Researcher: The target is the DUF433 domain-containing protein from Salinibacter ruber.

Target sequence: MVNDFIEVTPEKLGGTPVFRGTRIPVRVLFDYLEESYTVDAFLEQYEIDPNLVHGFIEALRDSFTTDRKAEV

Starting minibinder: MKELLKRPLSEEEIKALLRELAENHEALFKLAEALMFEDGEWNPKGASKFAKIFLLVEEFAESNMENIDEFARRLREILEEN

This is the structural model for those sequences.
């Protein structure tokens, strides 16, 4: 589940998604991807658990078919 | 969402998509999957395209969803990139 890796405030116009347990907005990763930098380049610049970032990316890969909570 | 991206979208469809993406992060992440991966494989150009859309949608939401015609035009331009 994407929510296992990011935190989002469920307000209509509020809440910037951040990587869970950090103050790093998910937007910063996408700033890198917009410029065609790699996920690894992002990880080199920010002190963040690579498992959070890679887990988020993998959750996006399956988001279309995910109908249930990731927790067991 | 992949089916939605198979064809040019009408102005109404672009605006509806923009509102949905701004109001629902799940819809935004489904678009991410459709663009960032091709046949299950990482697509760097698609990831860049989605990143532009993500940033546009964030801007639209921060503007309290004003100027939808301008944001819709910008969204169409991104979607039509080669």
């Amino acid at each position: 589940m994407v929510n296992d890796f990011i935190e989002v405030t469920p307000e209509k116009l509020g809440g910037t998604p951040v990587f869970r347990g950090t103050r790093i907005p998910v937007r910063v990763l996408f700033d890198y991807l917009e410029e065609s930098y790699t996920v690894d380049a992002f990880l080199e610049q920010y002190e963040i658990d690579p498992n959070l970032v890679h887990g988020f990316i993998e959750a996006l890969r399956d988001s279309f078919t995910t109908d249930r909570k990731a927790e067991v | 969402m992949k089916e939605l991206l198979k064809r040019p979208l009408s102005e109404e469809e672009i605006k509806a998509l923009l509102r949905e993406l701004a109001e629902n992060h799940e819809a935004l992440f489904k678009l991410a999957e459709a663009l960032m991966f091709e046949d299950g494989e990482w697509n760097p150009k698609g990831a860049s395209k989605f990143a532009k859309i993500f940033l546009l949608v964030e801007e639209f939401a921060e503007s309290n969803m004003e100027n939808i015609d301008e944001f819709a035009r910008r969204l169409r331009e991104i979607l039509e990139e080669n």

Modeller: The structures and binding effects here, however plausible, are computed predictions rather than measurements.

Researcher: Does the binder's Ser48Phe variant hold on to the target more tightly?

Modeller: Seemingly not; its predicted grip loosens. Ser48, in the binder's fourth helix, hydrogen-bonds to the backbone of target Glu34. Phenylalanine has no side-chain donor for that bond, which may be why this design cannot be placed reliably on the target. The starting sequence remains the parent, meaning the best design so far, on which each swap is made.

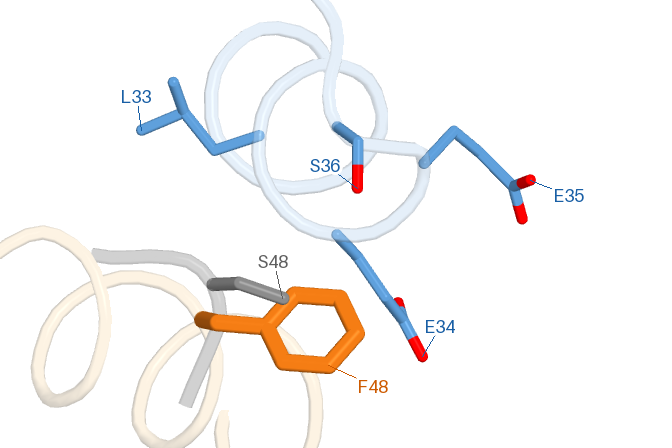
Ser48Phe beside target Leu33, Glu34, Glu35 and Ser36, with the old side chain gray, the new one orange and target residues blue. In every panel, a dashed line is a polar contact in that particular model; a bond that most other predictions lack is treated as absent in the text.

Researcher: Does Phe37Arg tend to improve or spoil binding?

Modeller: It tends to spoil it in the predictions. From a binder loop, Phe37 rests against target Ile57, Leu60 and Arg61. With arginine, no dependable binding arrangement emerges. A positive charge probably sits poorly beside two hydrophobic side chains and another arginine.

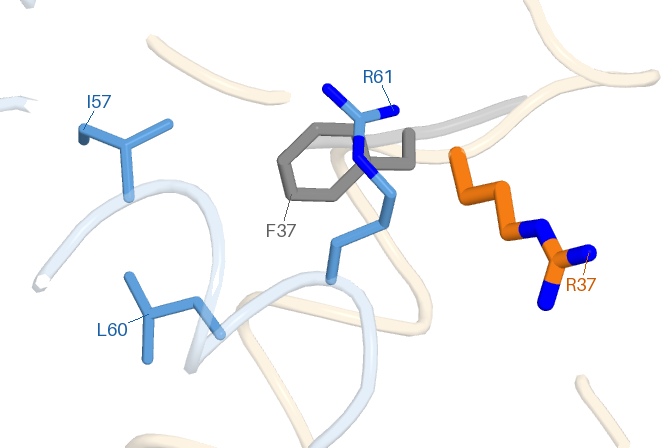
Phe37Arg laid onto the parent's pose, with target Ile57, Leu60 and Arg61.

Researcher: Categorise Met36Trp: affinity-enhancing, affinity-reducing or affinity-neutral.

Modeller: Affinity-reducing, as modelled. Met36, in the binder's third helix, lies against target Phe30, whereas the tryptophan design's position is uncertain. Both residues are hydrophobic, so shape may be the difficulty: methionine can bend into a space that a broad, rigid ring cannot.

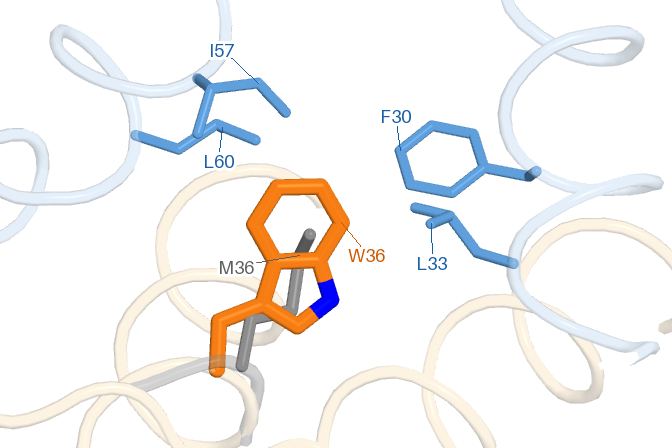
Met36Trp overlaid on the parent's pose, with target Phe30, Leu33, Ile57 and Leu60.

Researcher: Can you tell me whether Phe37Leu improves or worsens binding?

Modeller: It is predicted to worsen it. The parent's ring meets target Ile57, Leu60 and Arg61, but the leucine design finds no clear seat. Leucine keeps the position oily and uncharged, which suggests that hydrophobic character alone is not enough here.

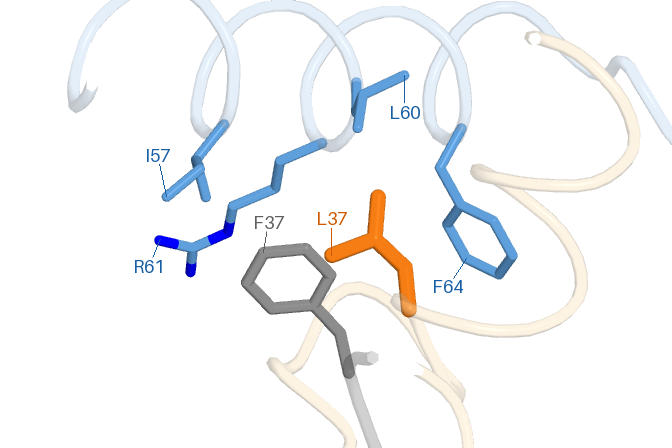
Phe37Leu with target Ile57, Leu60, Arg61 and Phe64.

Researcher: Does the Phe37Val design hold on more tightly?

Modeller: Seemingly not; its modelled grip loosens, and its placement is too doubtful to assign contacts. Valine is shorter than leucine and branches close to the backbone. It probably cannot reach from the binder's loop across the target patch that phenylalanine covers.

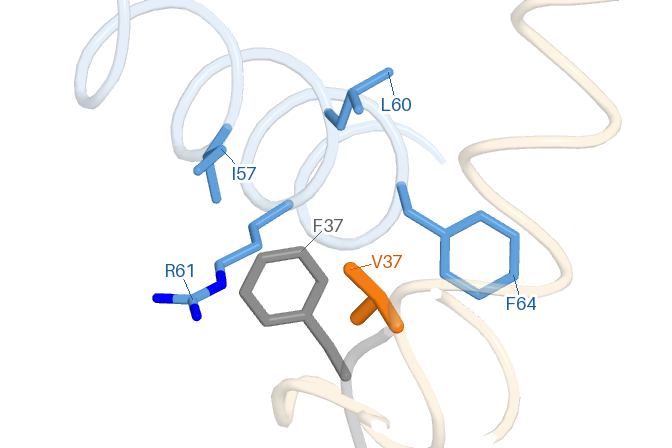
Phe37Val with target Ile57, Leu60, Arg61 and Phe64.

Researcher: Let me know whether Phe29Asn tends to improve or spoil binding.

Modeller: It is expected to spoil it. Phe29, in the binder's third helix, nestles among target Val2, Ile6, Phe56 and Leu60, an entirely hydrophobic group. The asparagine design has no well-defined fit. A small polar amide would presumably leave space unfilled and give up water without finding replacement hydrogen bonds.

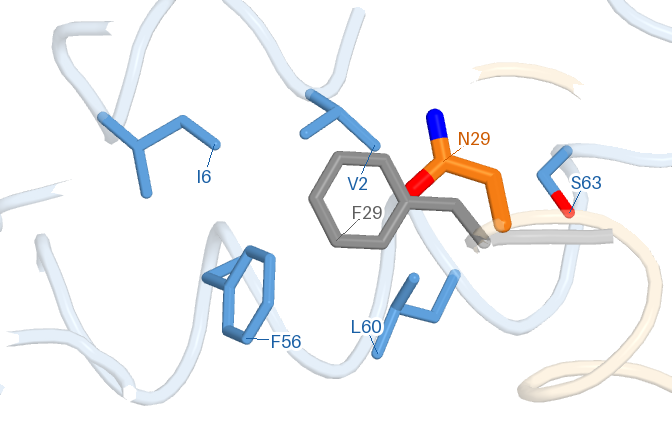
Phe29Asn laid onto the parent's pose, with target Val2, Ile6, Phe56, Leu60 and Ser63.

Researcher: How would you categorise Phe37Gly for affinity?

Modeller: Affinity-reducing, by prediction. Glycine removes the whole side chain that meets target Ile57, Leu60 and Arg61, and the resulting complex is uncertain. It may also make the binder's loop floppier, though loss of the aromatic ring is the simplest reading shared with arginine, leucine and valine.

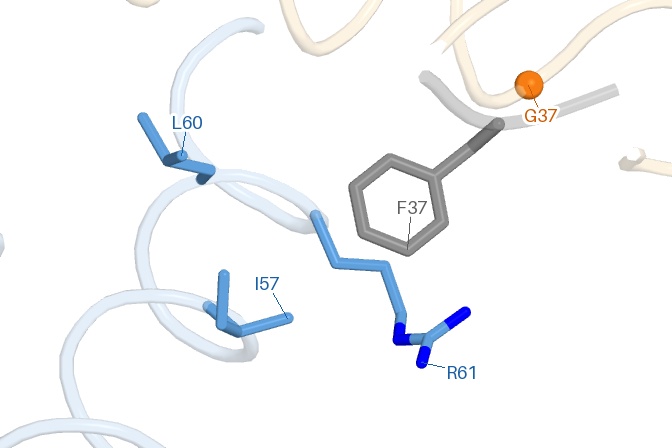
Phe37Gly superimposed on the parent's pose, with target Ile57, Leu60 and Arg61.

Researcher: Does Ala51Ile improve or worsen binding?

Modeller: It worsens predicted binding. Ala51, in the binder's fourth helix, tucks against target Phe30, Leu33 and Glu34. No trustworthy arrangement appears with isoleucine. Where a single methyl group already touches the target, a bulky branched side chain could push the helices apart.

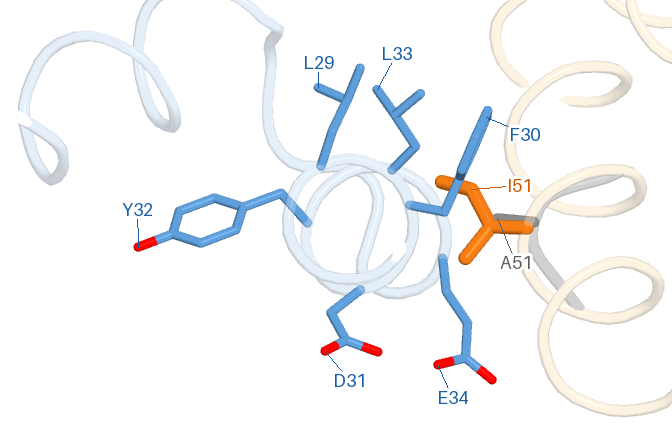
Ala51Ile laid onto the parent's pose, with target residues Leu29 through Glu34.

Researcher: Does Phe29Gln give the binder a tighter hold?

Modeller: Seemingly not; the computed hold weakens. Phenylalanine's contacts with target Val2, Ile6, Phe56 and Leu60 give way to an unresolved interface. Glutamine reaches farther than asparagine but still ends in a polar amide, so extra length apparently cannot replace a large nonpolar surface.

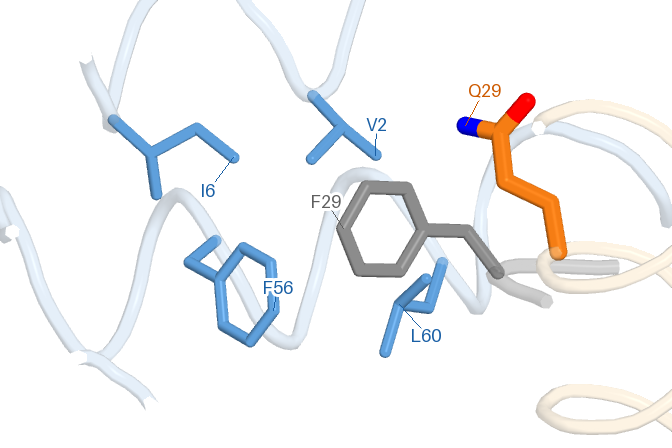
Phe29Gln with target Val2, Ile6, Phe56 and Leu60.

Researcher: Would Lys52Asn tend to improve binding or spoil it?

Modeller: It tends to spoil it, as modelled. Lys52, in the binder's fourth helix, leans against target Glu34, while the asparagine design cannot be positioned with any certainty. Lysine's length and positive charge may both suit that acidic neighbour, although the parent shows no salt bridge between them.

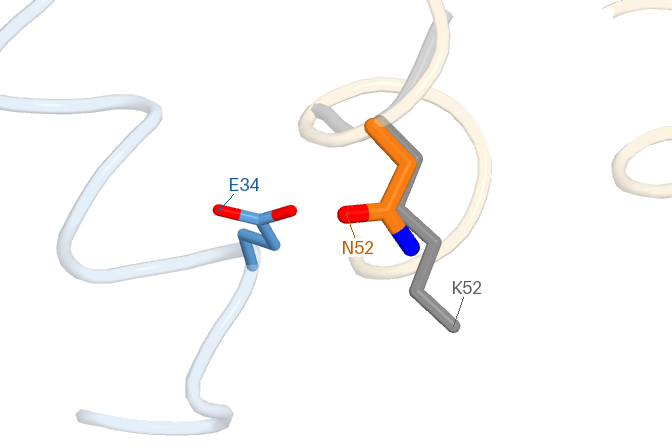
Lys52Asn overlaid on the parent's pose, with target Glu34.

Researcher: Is Ala51Asn affinity-enhancing, affinity-reducing or affinity-neutral?

Modeller: Predicted to be affinity-reducing. Alanine's close fit against target Phe30, Leu33 and Glu34 has no reliable counterpart in this design. Polar asparagine and nonpolar isoleucine both do worse, which points to limited room. The starting sequence is still the parent.

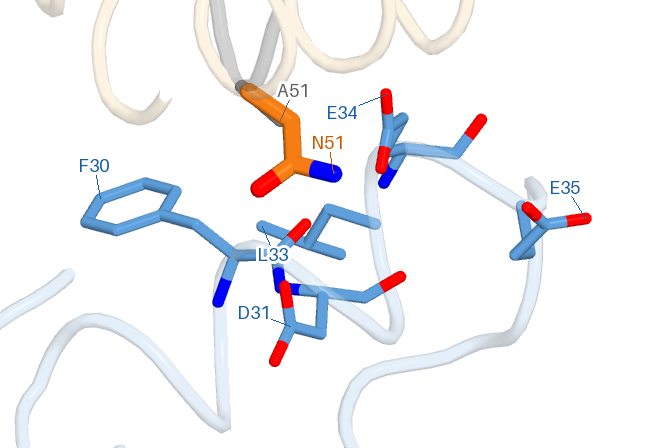
Ala51Asn laid onto the parent's pose, with target Phe30, Asp31, Leu33, Glu34 and Glu35.

Researcher: Can you tell me whether Phe54Tyr improves or worsens binding?

Modeller: It improves predicted binding, and this design becomes the parent. In the binder's fourth helix, either ring lies against target Arg27 and Phe30. Elsewhere, binder Trp42 gains contact with target Ile57, and binder His25 loses target Val8. Tyrosine preserves the aromatic surface and adds a hydroxyl that may suit the polar surroundings of Arg27. No new hydrogen bond appears, however, so the contacts do not fully explain the gain.

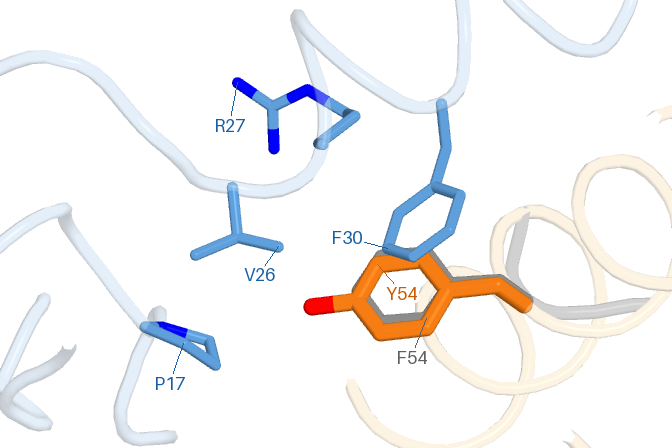
Phe54Tyr with target Pro17, Val26, Arg27 and Phe30.

Researcher: Does the Ser48Arg design hold on more tightly than this parent?

Modeller: Seemingly yes, according to the prediction, so Arg48 is carried forward with Tyr54. Arginine keeps serine's hydrogen bond to the backbone of target Glu34 and also lies along that residue. Unlike phenylalanine, it offers hydrogen-bond donors on a flexible chain, which plausibly lets it add contact while preserving the polar link.

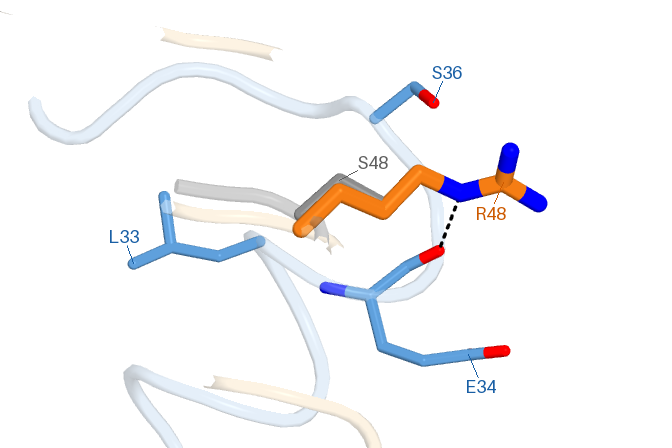
Ser48Arg with target Leu33, Glu34 and Ser36.

Researcher: Let me know whether Met36Gly tends to improve or spoil binding.

Modeller: It is predicted to spoil it badly. In the current parent, Met36 touches both Phe30 and Leu60 of the target; with glycine, no convincing complex emerges. The swap probably leaves a hydrophobic gap and may destabilise the binder's third helix. Taken with tryptophan, it suggests a space that needs filling by something adaptable. Methionine stays.

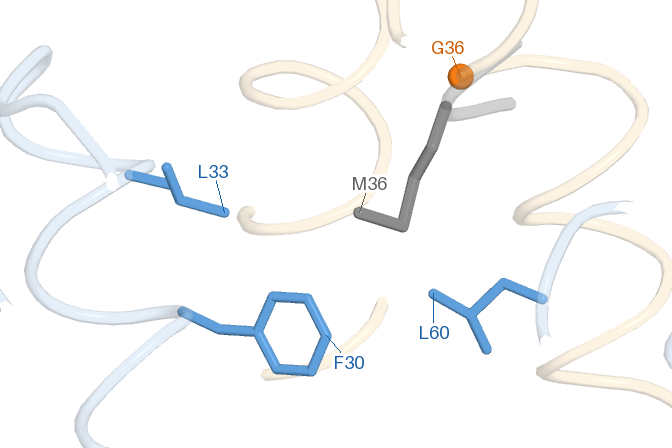
Met36Gly with target Phe30, Leu33 and Leu60.

Researcher: Categorise Leu55Arg by its effect on affinity.

Modeller: Affinity-reducing, as computed, so the parent keeps leucine. From the binder's fourth helix, Leu55 contacts target Arg27, Asp31 and Glu34. Arginine forms salt bridges with Asp31 and Glu34, but brings its positive charge close to Arg27. Binder His25 gains contact with target Gly14, including a backbone hydrogen bond, and binder Glu62 gains a salt bridge to target Lys12. Meanwhile, binder Arg48 loses its hydrogen bond to the target's Glu34 backbone. Repulsion and that lost bond may outweigh all the additions.

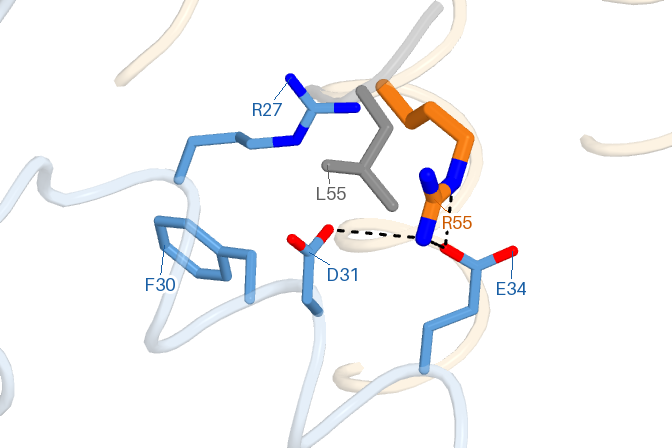
Leu55Arg with target Arg27, Phe30, Asp31 and Glu34.

Researcher: Does Glu62Asp improve or worsen binding?

Modeller: Neither; it looks neutral in the predictions, and the parent is unchanged. Glu62, in the binder's fourth helix, only grazes target Leu13 and Arg27. Aspartate keeps the charge on a shorter chain and makes no lasting contact, so there is probably little to lose.

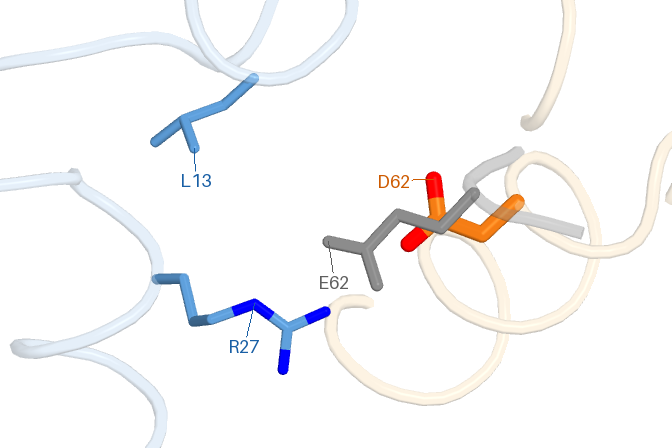
Glu62Asp with target Leu13 and Arg27.

Researcher: Does the Glu33Gly design grip the target more tightly?

Modeller: Seemingly yes; its modelled grip tightens, and Gly33 joins Arg48 and Tyr54 in the parent. Before the swap, Glu33 in the binder's third helix lies against target Ser63 and Phe64. Glycine merely brushes target Leu60 and Phe64, but neighbouring binder Ala34 now settles against Phe64. Removing a long, charged side chain may let this helix approach the hydrophobic surface, repaying glycine's usual cost to helix stability.

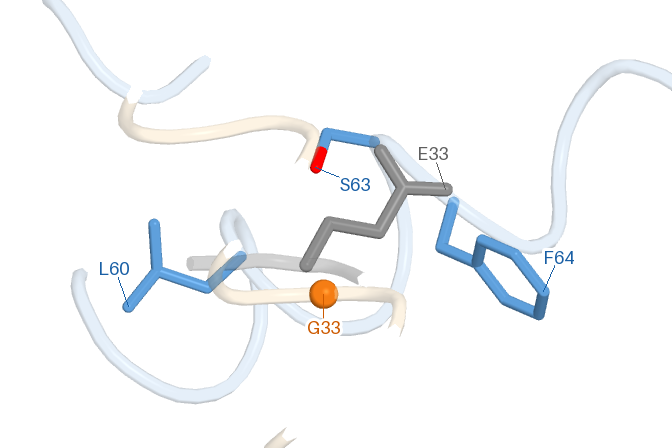
Glu33Gly with target Leu60, Ser63 and Phe64.

Researcher: On this new parent, does Glu62Asp tend to improve or spoil binding?

Modeller: It seems to do neither, as predicted, and is not kept. Binder Glu62 now has just a glancing contact with target Lys12, and aspartate again has no consistent partner. Similar results on both parents suggest that this position is peripheral.

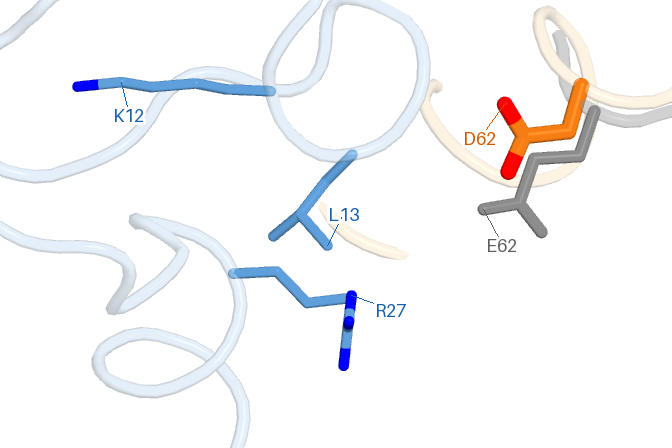
Glu62Asp with target Lys12, Leu13 and Arg27.

Researcher: Categorise Asp69Glu: affinity-enhancing, affinity-reducing or affinity-neutral.

Modeller: Affinity-neutral by prediction, so the parent stands. Position 69 lies in the binder's fifth helix, where neither residue maintains contact with the target. Lengthening a side chain there while keeping its charge would be expected to change little.

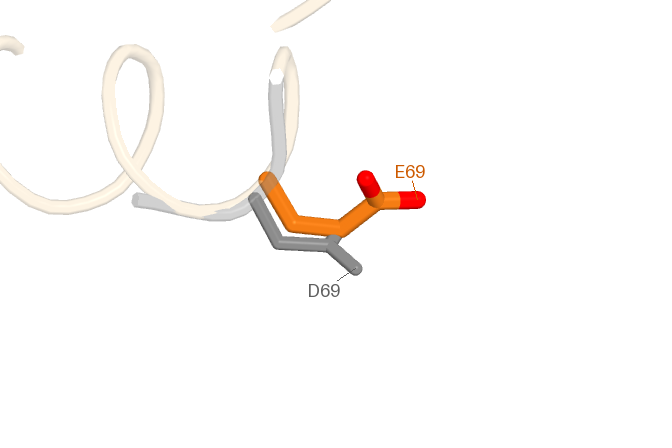
Asp69Glu, with no target residue close enough to be drawn.

Researcher: Which design is best overall?

Modeller: The one carrying Glu33Gly+Ser48Arg+Phe54Tyr. Its predicted binding is far better than the starting design's, and its interface is modelled with confidence.

Final sequence: MKELLKRPLSEEEIKALLRELAENHEALFKLAGALMFEDGEWNPKGARKFAKIYLLVEEFAESNMENIDEFARRLREILEEN

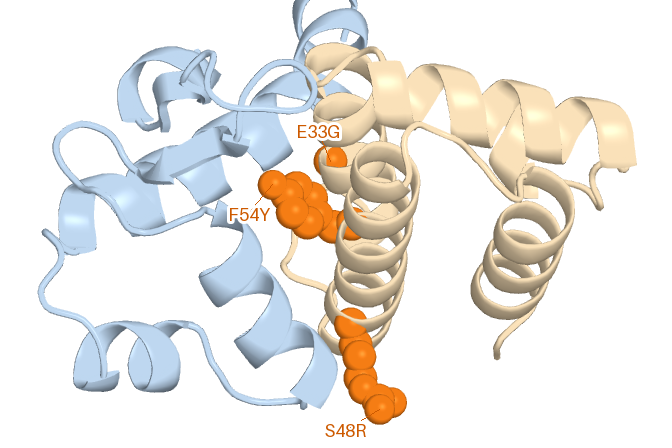
The whole final complex, with the target pale blue, the binder pale orange and the Glu33Gly+Ser48Arg+Phe54Tyr positions as orange spheres.

Researcher: What does this target want from a binder?

Modeller: The predictions favor a closely fitted hydrophobic centre. On the binder, that means phenylalanine at 29 against target Val2, Ile6, Phe56 and Leu60, and another at 37 against target Ile57, Leu60 and Arg61. Flexible methionine at 36 spans target Phe30 and Leu60, while small alanine suits the apparently tight space at 51. Binder Trp42 and Phe50 add hydrophobic contact, and binder Glu58 forms a salt bridge with target Arg27, though no swap tests those positions.

Around that centre, they favor a binder with arginine at 48, hydrogen-bonding to target Ser36 and the Glu34 backbone, along with lysine at 52, tyrosine at 54 and leucine at 55. Glycine at 33 appears to make room for binder Ala34 to meet target Phe64.

They argue against polar amides at binder position 29, smaller or charged replacements at 37, tryptophan or glycine at 36, extra bulk at 51, phenylalanine at 48 and asparagine at 52. Arginine at 55 is also disfavored despite its salt bridges, so a new charge should be weighed against all its neighbours. Exchanging one acidic residue for the other at 62 or 69 is expected to make little difference.